# Designing a minibinder for a Citrobacter Ead/Ea22-like family protein

Target: MTALNKQALLIENGQLVADTLRHLADNEIDSDYFAITSTNENGTEIDHELVITDYALQAAGTVDELVRALEAAEKRIAEHNFENRLLANADRDIKALRQRIAELEARTVCLPKLPVLGSNAEWYEGFAAGASGMRNECADAIRAAGIGVKGE

Starting binder: GRRRRRRDGSILLPLDDDVDEDMLALYELQALFLALIAAKRLARDDDDAIVIITIEFYKNGKVVEPIKYEFTFDDDDGGRVRVRQIEPD

In silico complex, binder last:
């Protein structure tokens, strides 16, 4: 039995019992004066002096109020469960976005390796200096954009 | 002092199969008033009667543990009926 089915049965049976108590009060029970003895949680006996039809009607009213409180509690639980599902989805999305941000922030690029100098020729030295300078400027521009530069 | 007559009765109440222990409490409340009606009938015009009503619920071919109510009728209290729950045997 699901919790939803049990609550529906409690409401239905509570309404039936309340209706029955009212029927008994109206039709089957004399309005005699009665004393009902109960025992409290300390073991003390307590006398309750009531007209018994009034007691039956009070019991019916109490059952009705308990049924209404159960219906209200069920509604609050359903709203809370819906809100919890929304929060769980948001937490999952936030976690995924945080992971994505960390992956993007961890990205690096590699710049091409500089050529090895294999000649004493002056033109070759100028080429190598120019290439190194441009590589350094590119690395600086990439770092300024928030991307890591790997190697060298 | 005058001794009160003791009379015993029982009520067997069927429950639908889908009534569980939580719902049983509702029918136990109703059973108090049914027991009162039965106790008055057993006491009739006896002003000094003690009536013990045993209520047994019947579900799925089995009897659930009974509830016992003691009703004390005392004419000296202006026809007052006292009710208390007592332990089943």
């Amino acid at each position: 039995m699901t919790a939803l089915n049990k609550q529906a049965l409690l409401i239905e049976n509570g309404q039936l019992v309340a209706d029955t108590l009212r029927h008994l009060a109206d039709n089957e029970i004399d309005s005699d004066y009665f004393a009902i003895t109960s025992t409290n949680e300390n073991g003390t006996e307590i006398d309750h002096e009531l007209v018994i039809t009034d007691y039956a009607l009070q019991a019916a009213g109490t059952v009705d109020e308990l049924v209404r409180a159960l219906e209200a509690a069920e509604k609050r639980i359903a709203e809370h469960n819906f809100e919890n599902r929304l929060l769980a989805n948001a937490d999952r999305d936030i976690k995924a976005l945080r992971q994505r941000i960390a992956e993007l922030e961890a990205r690096t690029v590699c710049l091409p390796k500089l050529p090895v100098l294999g000649s004493n020729a002056e033109w070759y030295e100028g080429f190598a200096a120019g290439a190194s300078g441009m590589r350094n400027e590119c690395a600086d521009a990439i770092r300024a954009a928030g991307i890591g530069v790997k190697g060298e | 002092g005058r001794r009160r007559r003791r009379r015993d009765g029982s009520i067997l109440l069927p429950l639908d199969d889908d009534v569980d222990e939580d719902m049983l409490a509702l029918y136990e409340l109703q059973a108090l008033f049914l027991a009162l009606i039965a106790a008055k009938r057993l006491a009739r015009d006896d002003d000094d009667a003690i009536v013990i009503i045993t209520i047994e619920f019947y579900k799925n071919g089995k009897v659930v543990e009974p509830i016992k109510y003691e009703f004390t009728f005392d004419d000296d209290d202006g026809g007052r009926v006292r009710v208390r729950q007592i332990e089943p045997d």

Every structure and binding outcome here is a computer prediction, not a measurement.

## The first helix and a nearby loop

Problem: Leu36, in the binder's first helix, rests against target Phe34 and Ile52. How would binding shift with L36V?

Solution: It is predicted to strengthen. Valine keeps both partners, so a shorter hydrophobic side chain seems sufficient, though the contacts don't explain the gain. This design becomes the incumbent, the best so far.

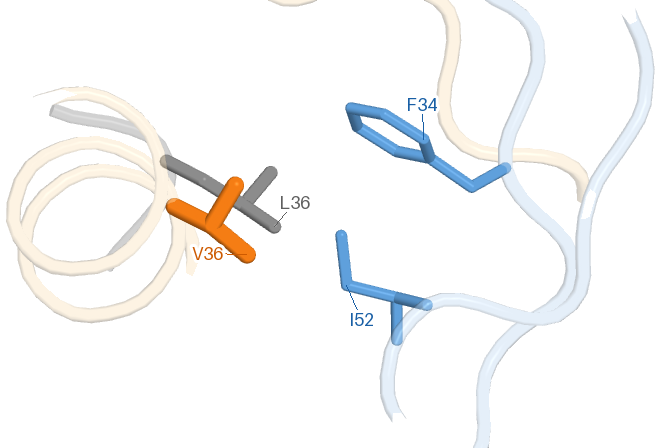
L36V beside target Phe34 and Ile52, with the old side chain gray, the new one orange and target residues blue. Only one of the repeated predictions is pictured each time, with dashes for its possible hydrogen bonds; the text counts only contacts that most of the models share.

Problem: Binder Arg41 forms a salt bridge with target Glu28. Is the R41V version a better binder than the incumbent?

Solution: No, it is predicted to be far poorer, with no reliable placement on the target. Valine cannot pair with a carboxylate, which may contribute.

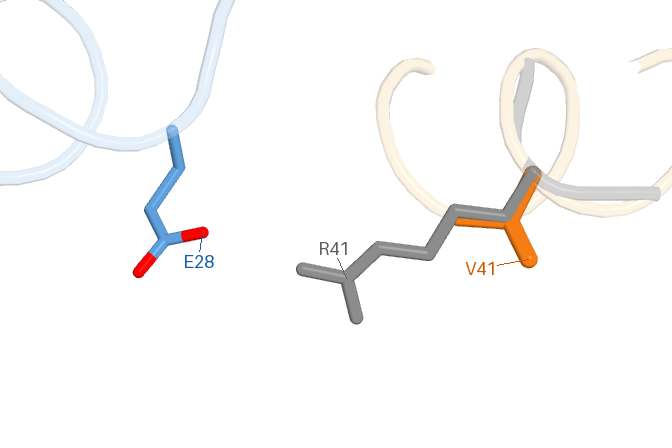
R41V overlaid on the incumbent's pose, near target Glu28.

Problem: Binder Leu29 lies against target Leu21 and Ala59. Does L29N represent an improvement?

Solution: No, the prediction is a large regression, and the docking becomes uncertain. A polar amide probably suits this greasy patch badly.

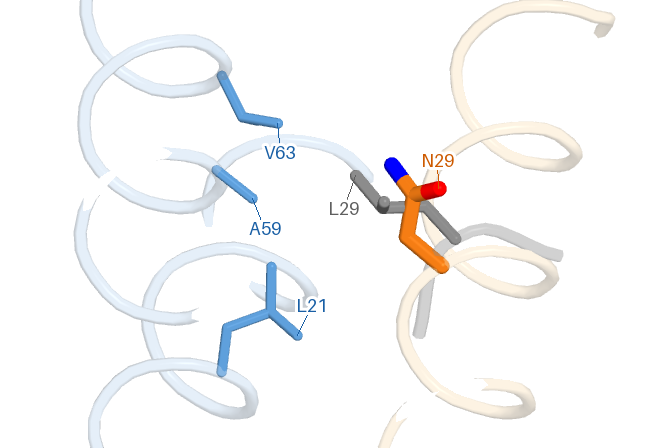
L29N overlaid on the incumbent's pose, near target Leu21, Ala59 and Val63.

Problem: Arg80, in a binder loop, touches target Ala35 and forms a salt bridge with Glu49. What would R80A do to binding?

Solution: It would likely weaken it greatly. No trustworthy complex emerges, plausibly because alanine has neither the reach nor the charge to engage Glu49.

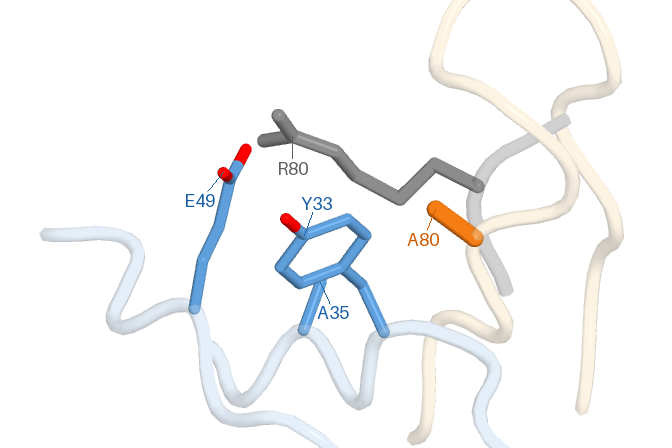
R80A near target Tyr33, Ala35 and Glu49.

## The middle of the helix

Problem: Binder Tyr27 hydrogen-bonds to target Asn13 and leans on Asn13 and Val17. Does Y27Q make a better binder?

Solution: No, a much poorer one is predicted, without a dependable binding mode. Glutamine can still hydrogen-bond, so the ring's broad surface may be what is missing.

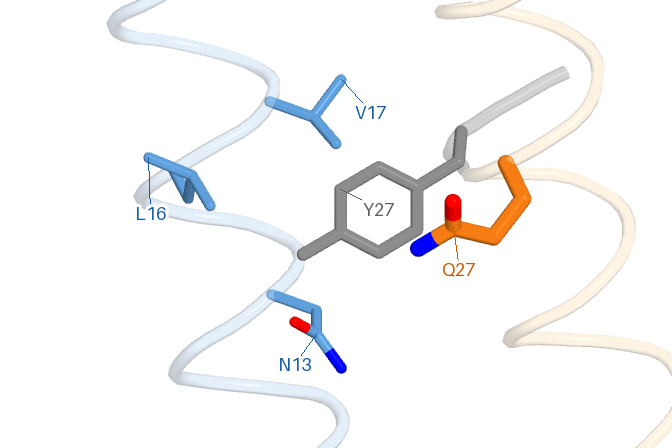
Y27Q near target Asn13, Leu16 and Val17.

Problem: Binder Phe33 nestles among target Leu21, Ile29, Ile52, Tyr55 and Ala56. Is F33A an improvement?

Solution: No, it is a steep predicted regression that leaves the binder's position unresolved. A lone methyl group presumably leaves this hydrophobic pocket mostly empty.

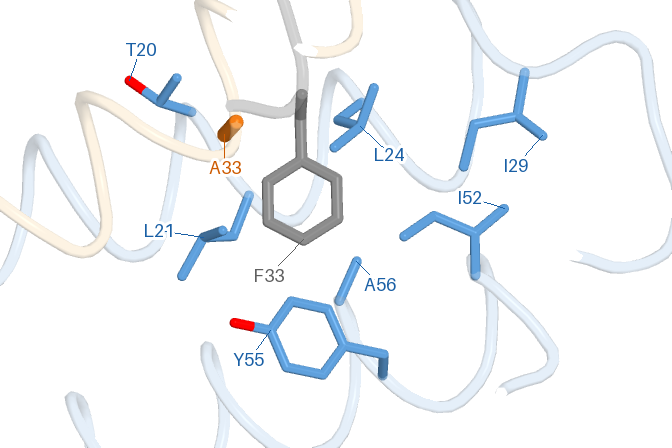
F33A amid target residues including Leu21, Ile29, Ile52 and Tyr55.

Problem: With Phe33 in that same pocket, how would binding respond to F33Y?

Solution: It would probably weaken sharply, and no convincing arrangement is found. Tyrosine adds only a hydroxyl, which suggests the pocket has little room or no partner for a polar group.

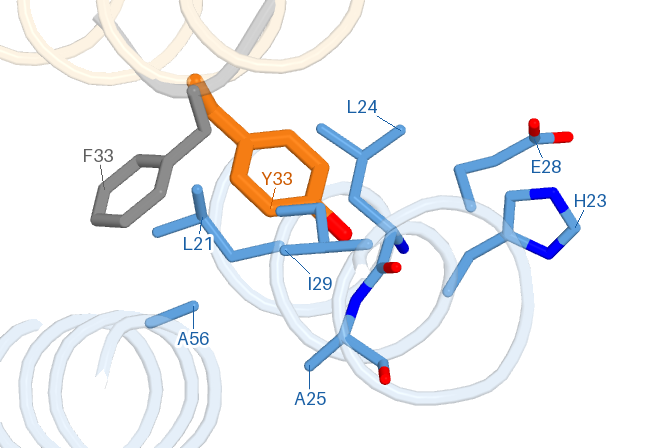
F33Y overlaid on the incumbent's pose, near target Leu21, Leu24, Ile29 and Ala56.

Problem: Back at binder Leu29, against target Leu21 and Ala59, does L29R outperform the incumbent?

Solution: No, it is expected to bind far more poorly, with its placement in doubt. Burying a charge is costly, and together with asparagine this points to a site that needs a nonpolar side chain.

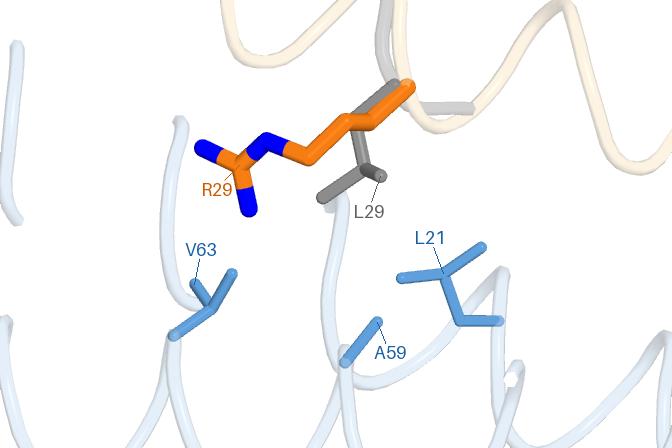
L29R overlaid on the incumbent's pose, near target Leu21, Ala59 and Val63.

Problem: Binder Leu26 sits against target Asn13, Gly14, Val17 and Val63. Does L26Q improve binding?

Solution: No, the modelled result is a major regression with no settled pose. Glycine's lack of a side chain probably leaves a hollow on the target helix that leucine fills better than a polar amide.

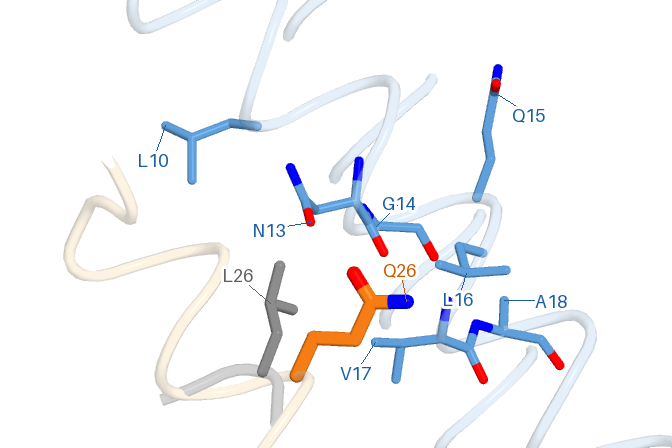
L26Q overlaid on the incumbent's pose, near target Leu10, Asn13, Gly14 and Val17.

Problem: Binder Tyr27 covers target Asn13 and Val17. How would binding change with Y27E?

Solution: It would likely be much weaker, and the complex cannot be modelled with confidence. Like glutamine, glutamate gives up the ring, and it also brings charge toward nonpolar Val17.

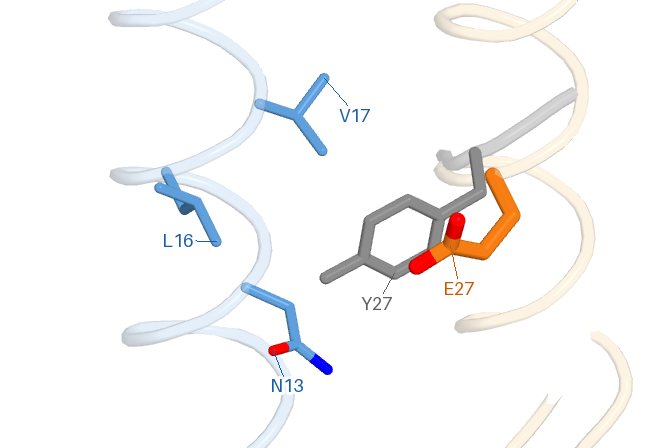
Y27E near target Asn13, Leu16 and Val17.

## The pairing strand

Problem: Arg82, on the binder strand that pairs with a target strand, forms a salt bridge with target Asp47. Is the R82Y version a better binder?

Solution: No, it is predicted to be poorer. Tyrosine settles against target Ala35. Elsewhere, binder Leu32 gains target Phe34 and binder Val81 gains Ile52, while binder Ile37 loses Leu24. The added packing apparently does not repay the lost charge pair.

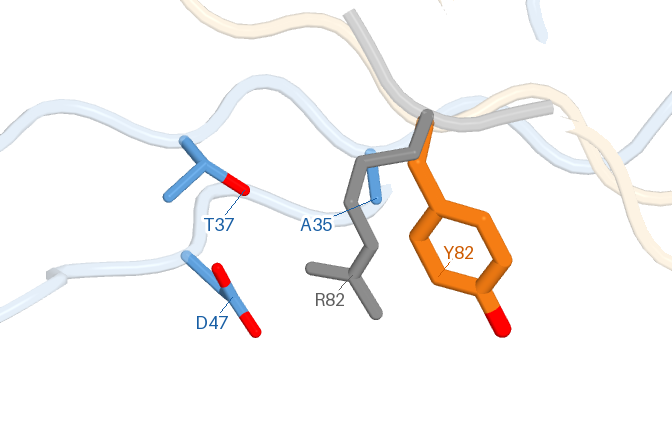
R82Y near target Ala35, Thr37 and Asp47.

## Along the helical face

Problem: Binder Met23, early in the helix, touches target Leu9, Leu10 and Asn13. Does M23V represent an improvement?

Solution: Yes, a predicted improvement, and it joins L36V in the incumbent. Valine keeps the same partners, and binder Leu26 now reaches target Leu10. A compact side chain may let the helices sit more snugly. The gain comes even though binder Asp22 and Arg41 lose their salt bridges to target Lys6 and Glu28, and binder Ile37 loses Leu24. So the Arg41 bridge alone is unlikely to explain the R41V result.

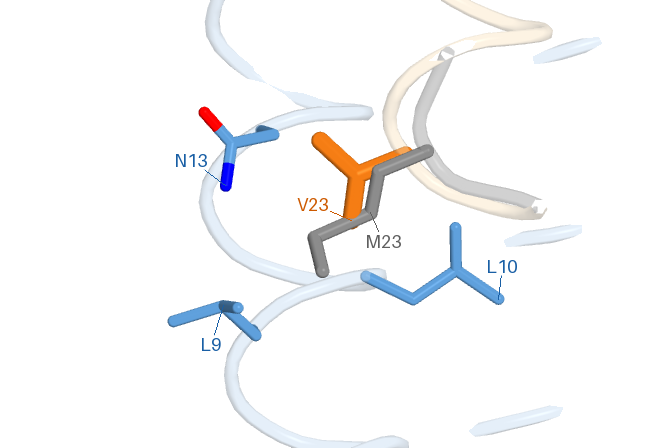
M23V near target Leu9, Leu10 and Asn13.

Problem: In this incumbent, binder Tyr27 still engages target Asn13 and Val17. How would Y27E shift binding now?

Solution: It would probably weaken greatly here too. Glutamate only grazes Asn13, losing both the hydrogen bond and the Val17 contact, which supports a role for the ring's size and shape.

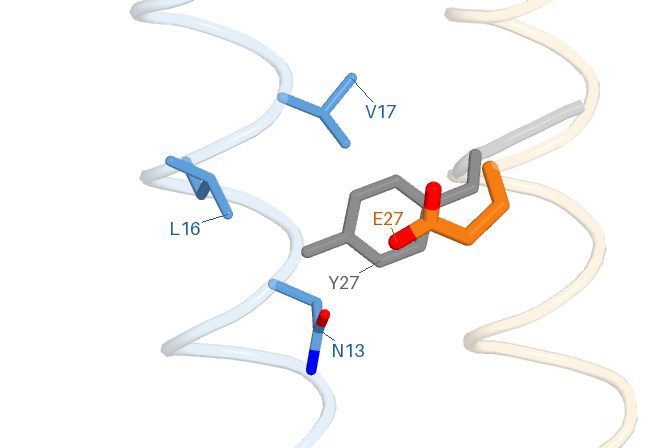
Y27E in the Val23 background, near target Asn13, Leu16 and Val17.

Problem: Binder Phe33 occupies the pocket lined by target Leu21, Ile29, Ile52, Tyr55 and Ala56. Does F33D make a better binder?

Solution: No, a far poorer one is expected, with no credible docking. Aspartate is both short and charged, so it probably underfills the pocket and is costly to strip of water.

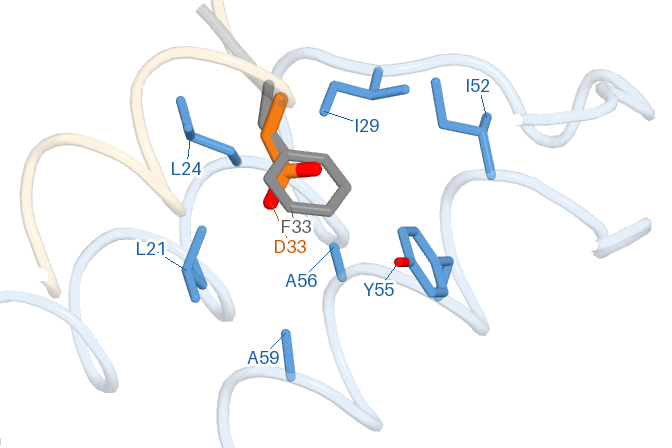
F33D overlaid on the incumbent's pose, near target Leu21, Ile29, Ile52 and Tyr55.

Problem: Binder Leu32 only brushes target Ile36 and Tyr55. Is L32Y an improvement?

Solution: No, predicted binding is about the same, and the incumbent stays. Tyrosine makes fuller contact with Tyr55 and binder Arg41 regains its bridge to target Glu28. The cost of accommodating the hydroxyl may offset those gains.

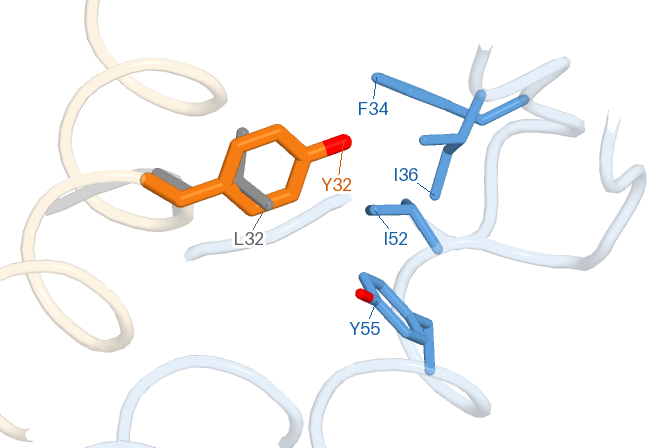
L32Y near target Phe34, Ile36, Ile52 and Tyr55.

Problem: Binder Leu26 now lies against target Leu10, Asn13, Gly14 and Val63. What would L26R do to binding?

Solution: It would likely weaken it severely, leaving the pose undetermined. As with glutamine, a polar side chain seems ill suited to this close-fitting spot, and arginine adds bulk too.

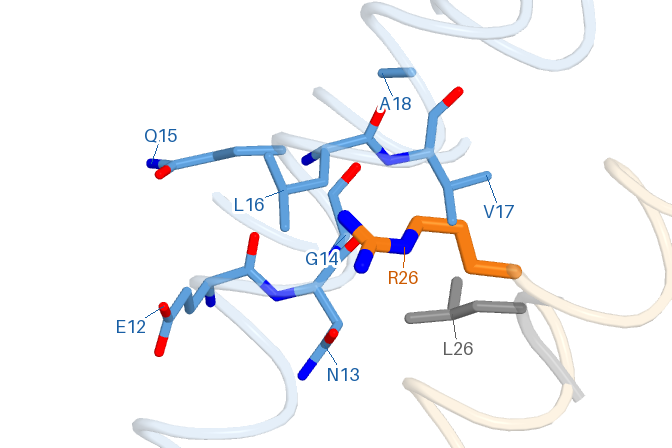
L26R overlaid on the incumbent's pose, near target Asn13, Gly14 and Val17.

Problem: Binder Leu32 remains in light contact with target Ile36 and Tyr55. Is the L32F version a better binder?

Solution: Yes, it is predicted to be better, and the substitution is kept. Phenylalanine presses against target Ile36, Ile52 and Tyr55. Binder Arg41 recovers its bridge to Glu28, while binder Val23 loses Leu9. Since tyrosine also restores that bridge, the likelier advantage is a wholly nonpolar ring reaching the isoleucines.

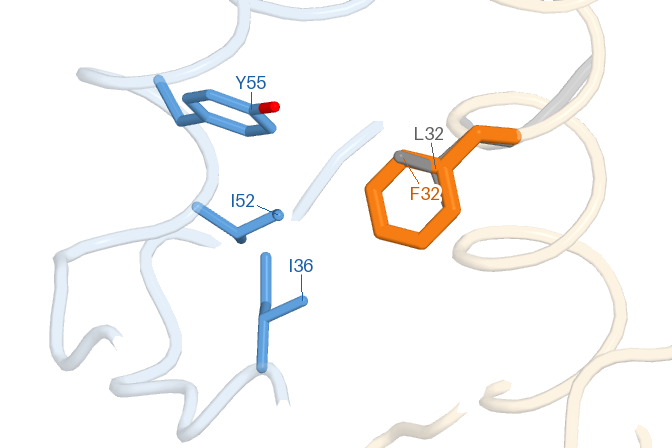
L32F near target Ile36, Ile52 and Tyr55.

Problem: Binder Ile37 rests on target Glu28 and Ile29. Does I37G improve binding?

Solution: No, it is predicted to be roughly on par, so Ile37 stays. Glycine scarcely meets Ile29, and binder Arg41 loses its bridge to Glu28. Binder Val36 picks up Ile29, which may compensate.

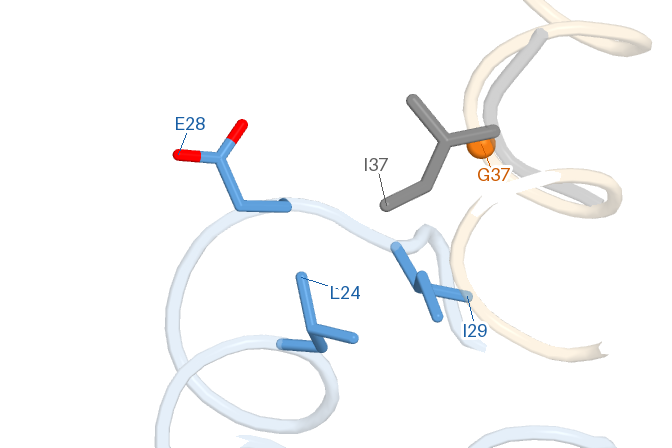
I37G near target Leu24, Glu28 and Ile29.

## What this target wants

The best design carries M23V/L32F/L36V. It is predicted to bind far better than the start, with a confidently modelled interface.

Final binder: GRRRRRRDGSILLPLDDDVDEDVLALYELQAFFLAVIAAKRLARDDDDAIVIITIEFYKNGKVVEPIKYEFTFDDDDGGRVRVRQIEPD

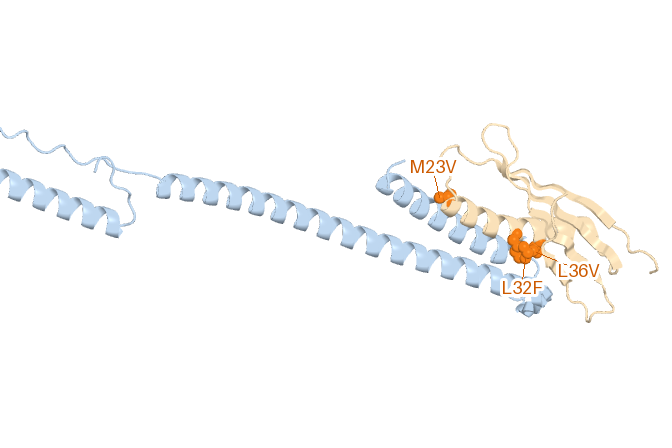
The final complex, with the target pale blue, the binder pale orange and side chains that differ from the start as orange spheres.

The predictions favor a hydrophobic face on the binder's first helix. Keep Phe33 in the pocket around target Leu21, Ile29 and Ile52, Leu26 over target Gly14, and Leu29 against target Leu21 and Ala59. Binder Tyr27 appears to need its ring against target Asn13 and Val17. Compact valines are favored at binder positions 23 and 36, and phenylalanine at 32, while position 37 tolerates losing its side chain.

Beside that face, binder Val81 and Val83 make backbone hydrogen bonds with the target strand around Ala35. The predictions favor keeping binder Arg80 and Arg82 opposite target Glu49 and Asp47. Arg41 is also preferred to valine, although its bridge to target Glu28 comes and goes.

Avoid polar or charged side chains at binder positions 26, 29 and 33, glutamine or glutamate at 27, and shrinking Phe33, where even an added hydroxyl is predicted to cost dearly.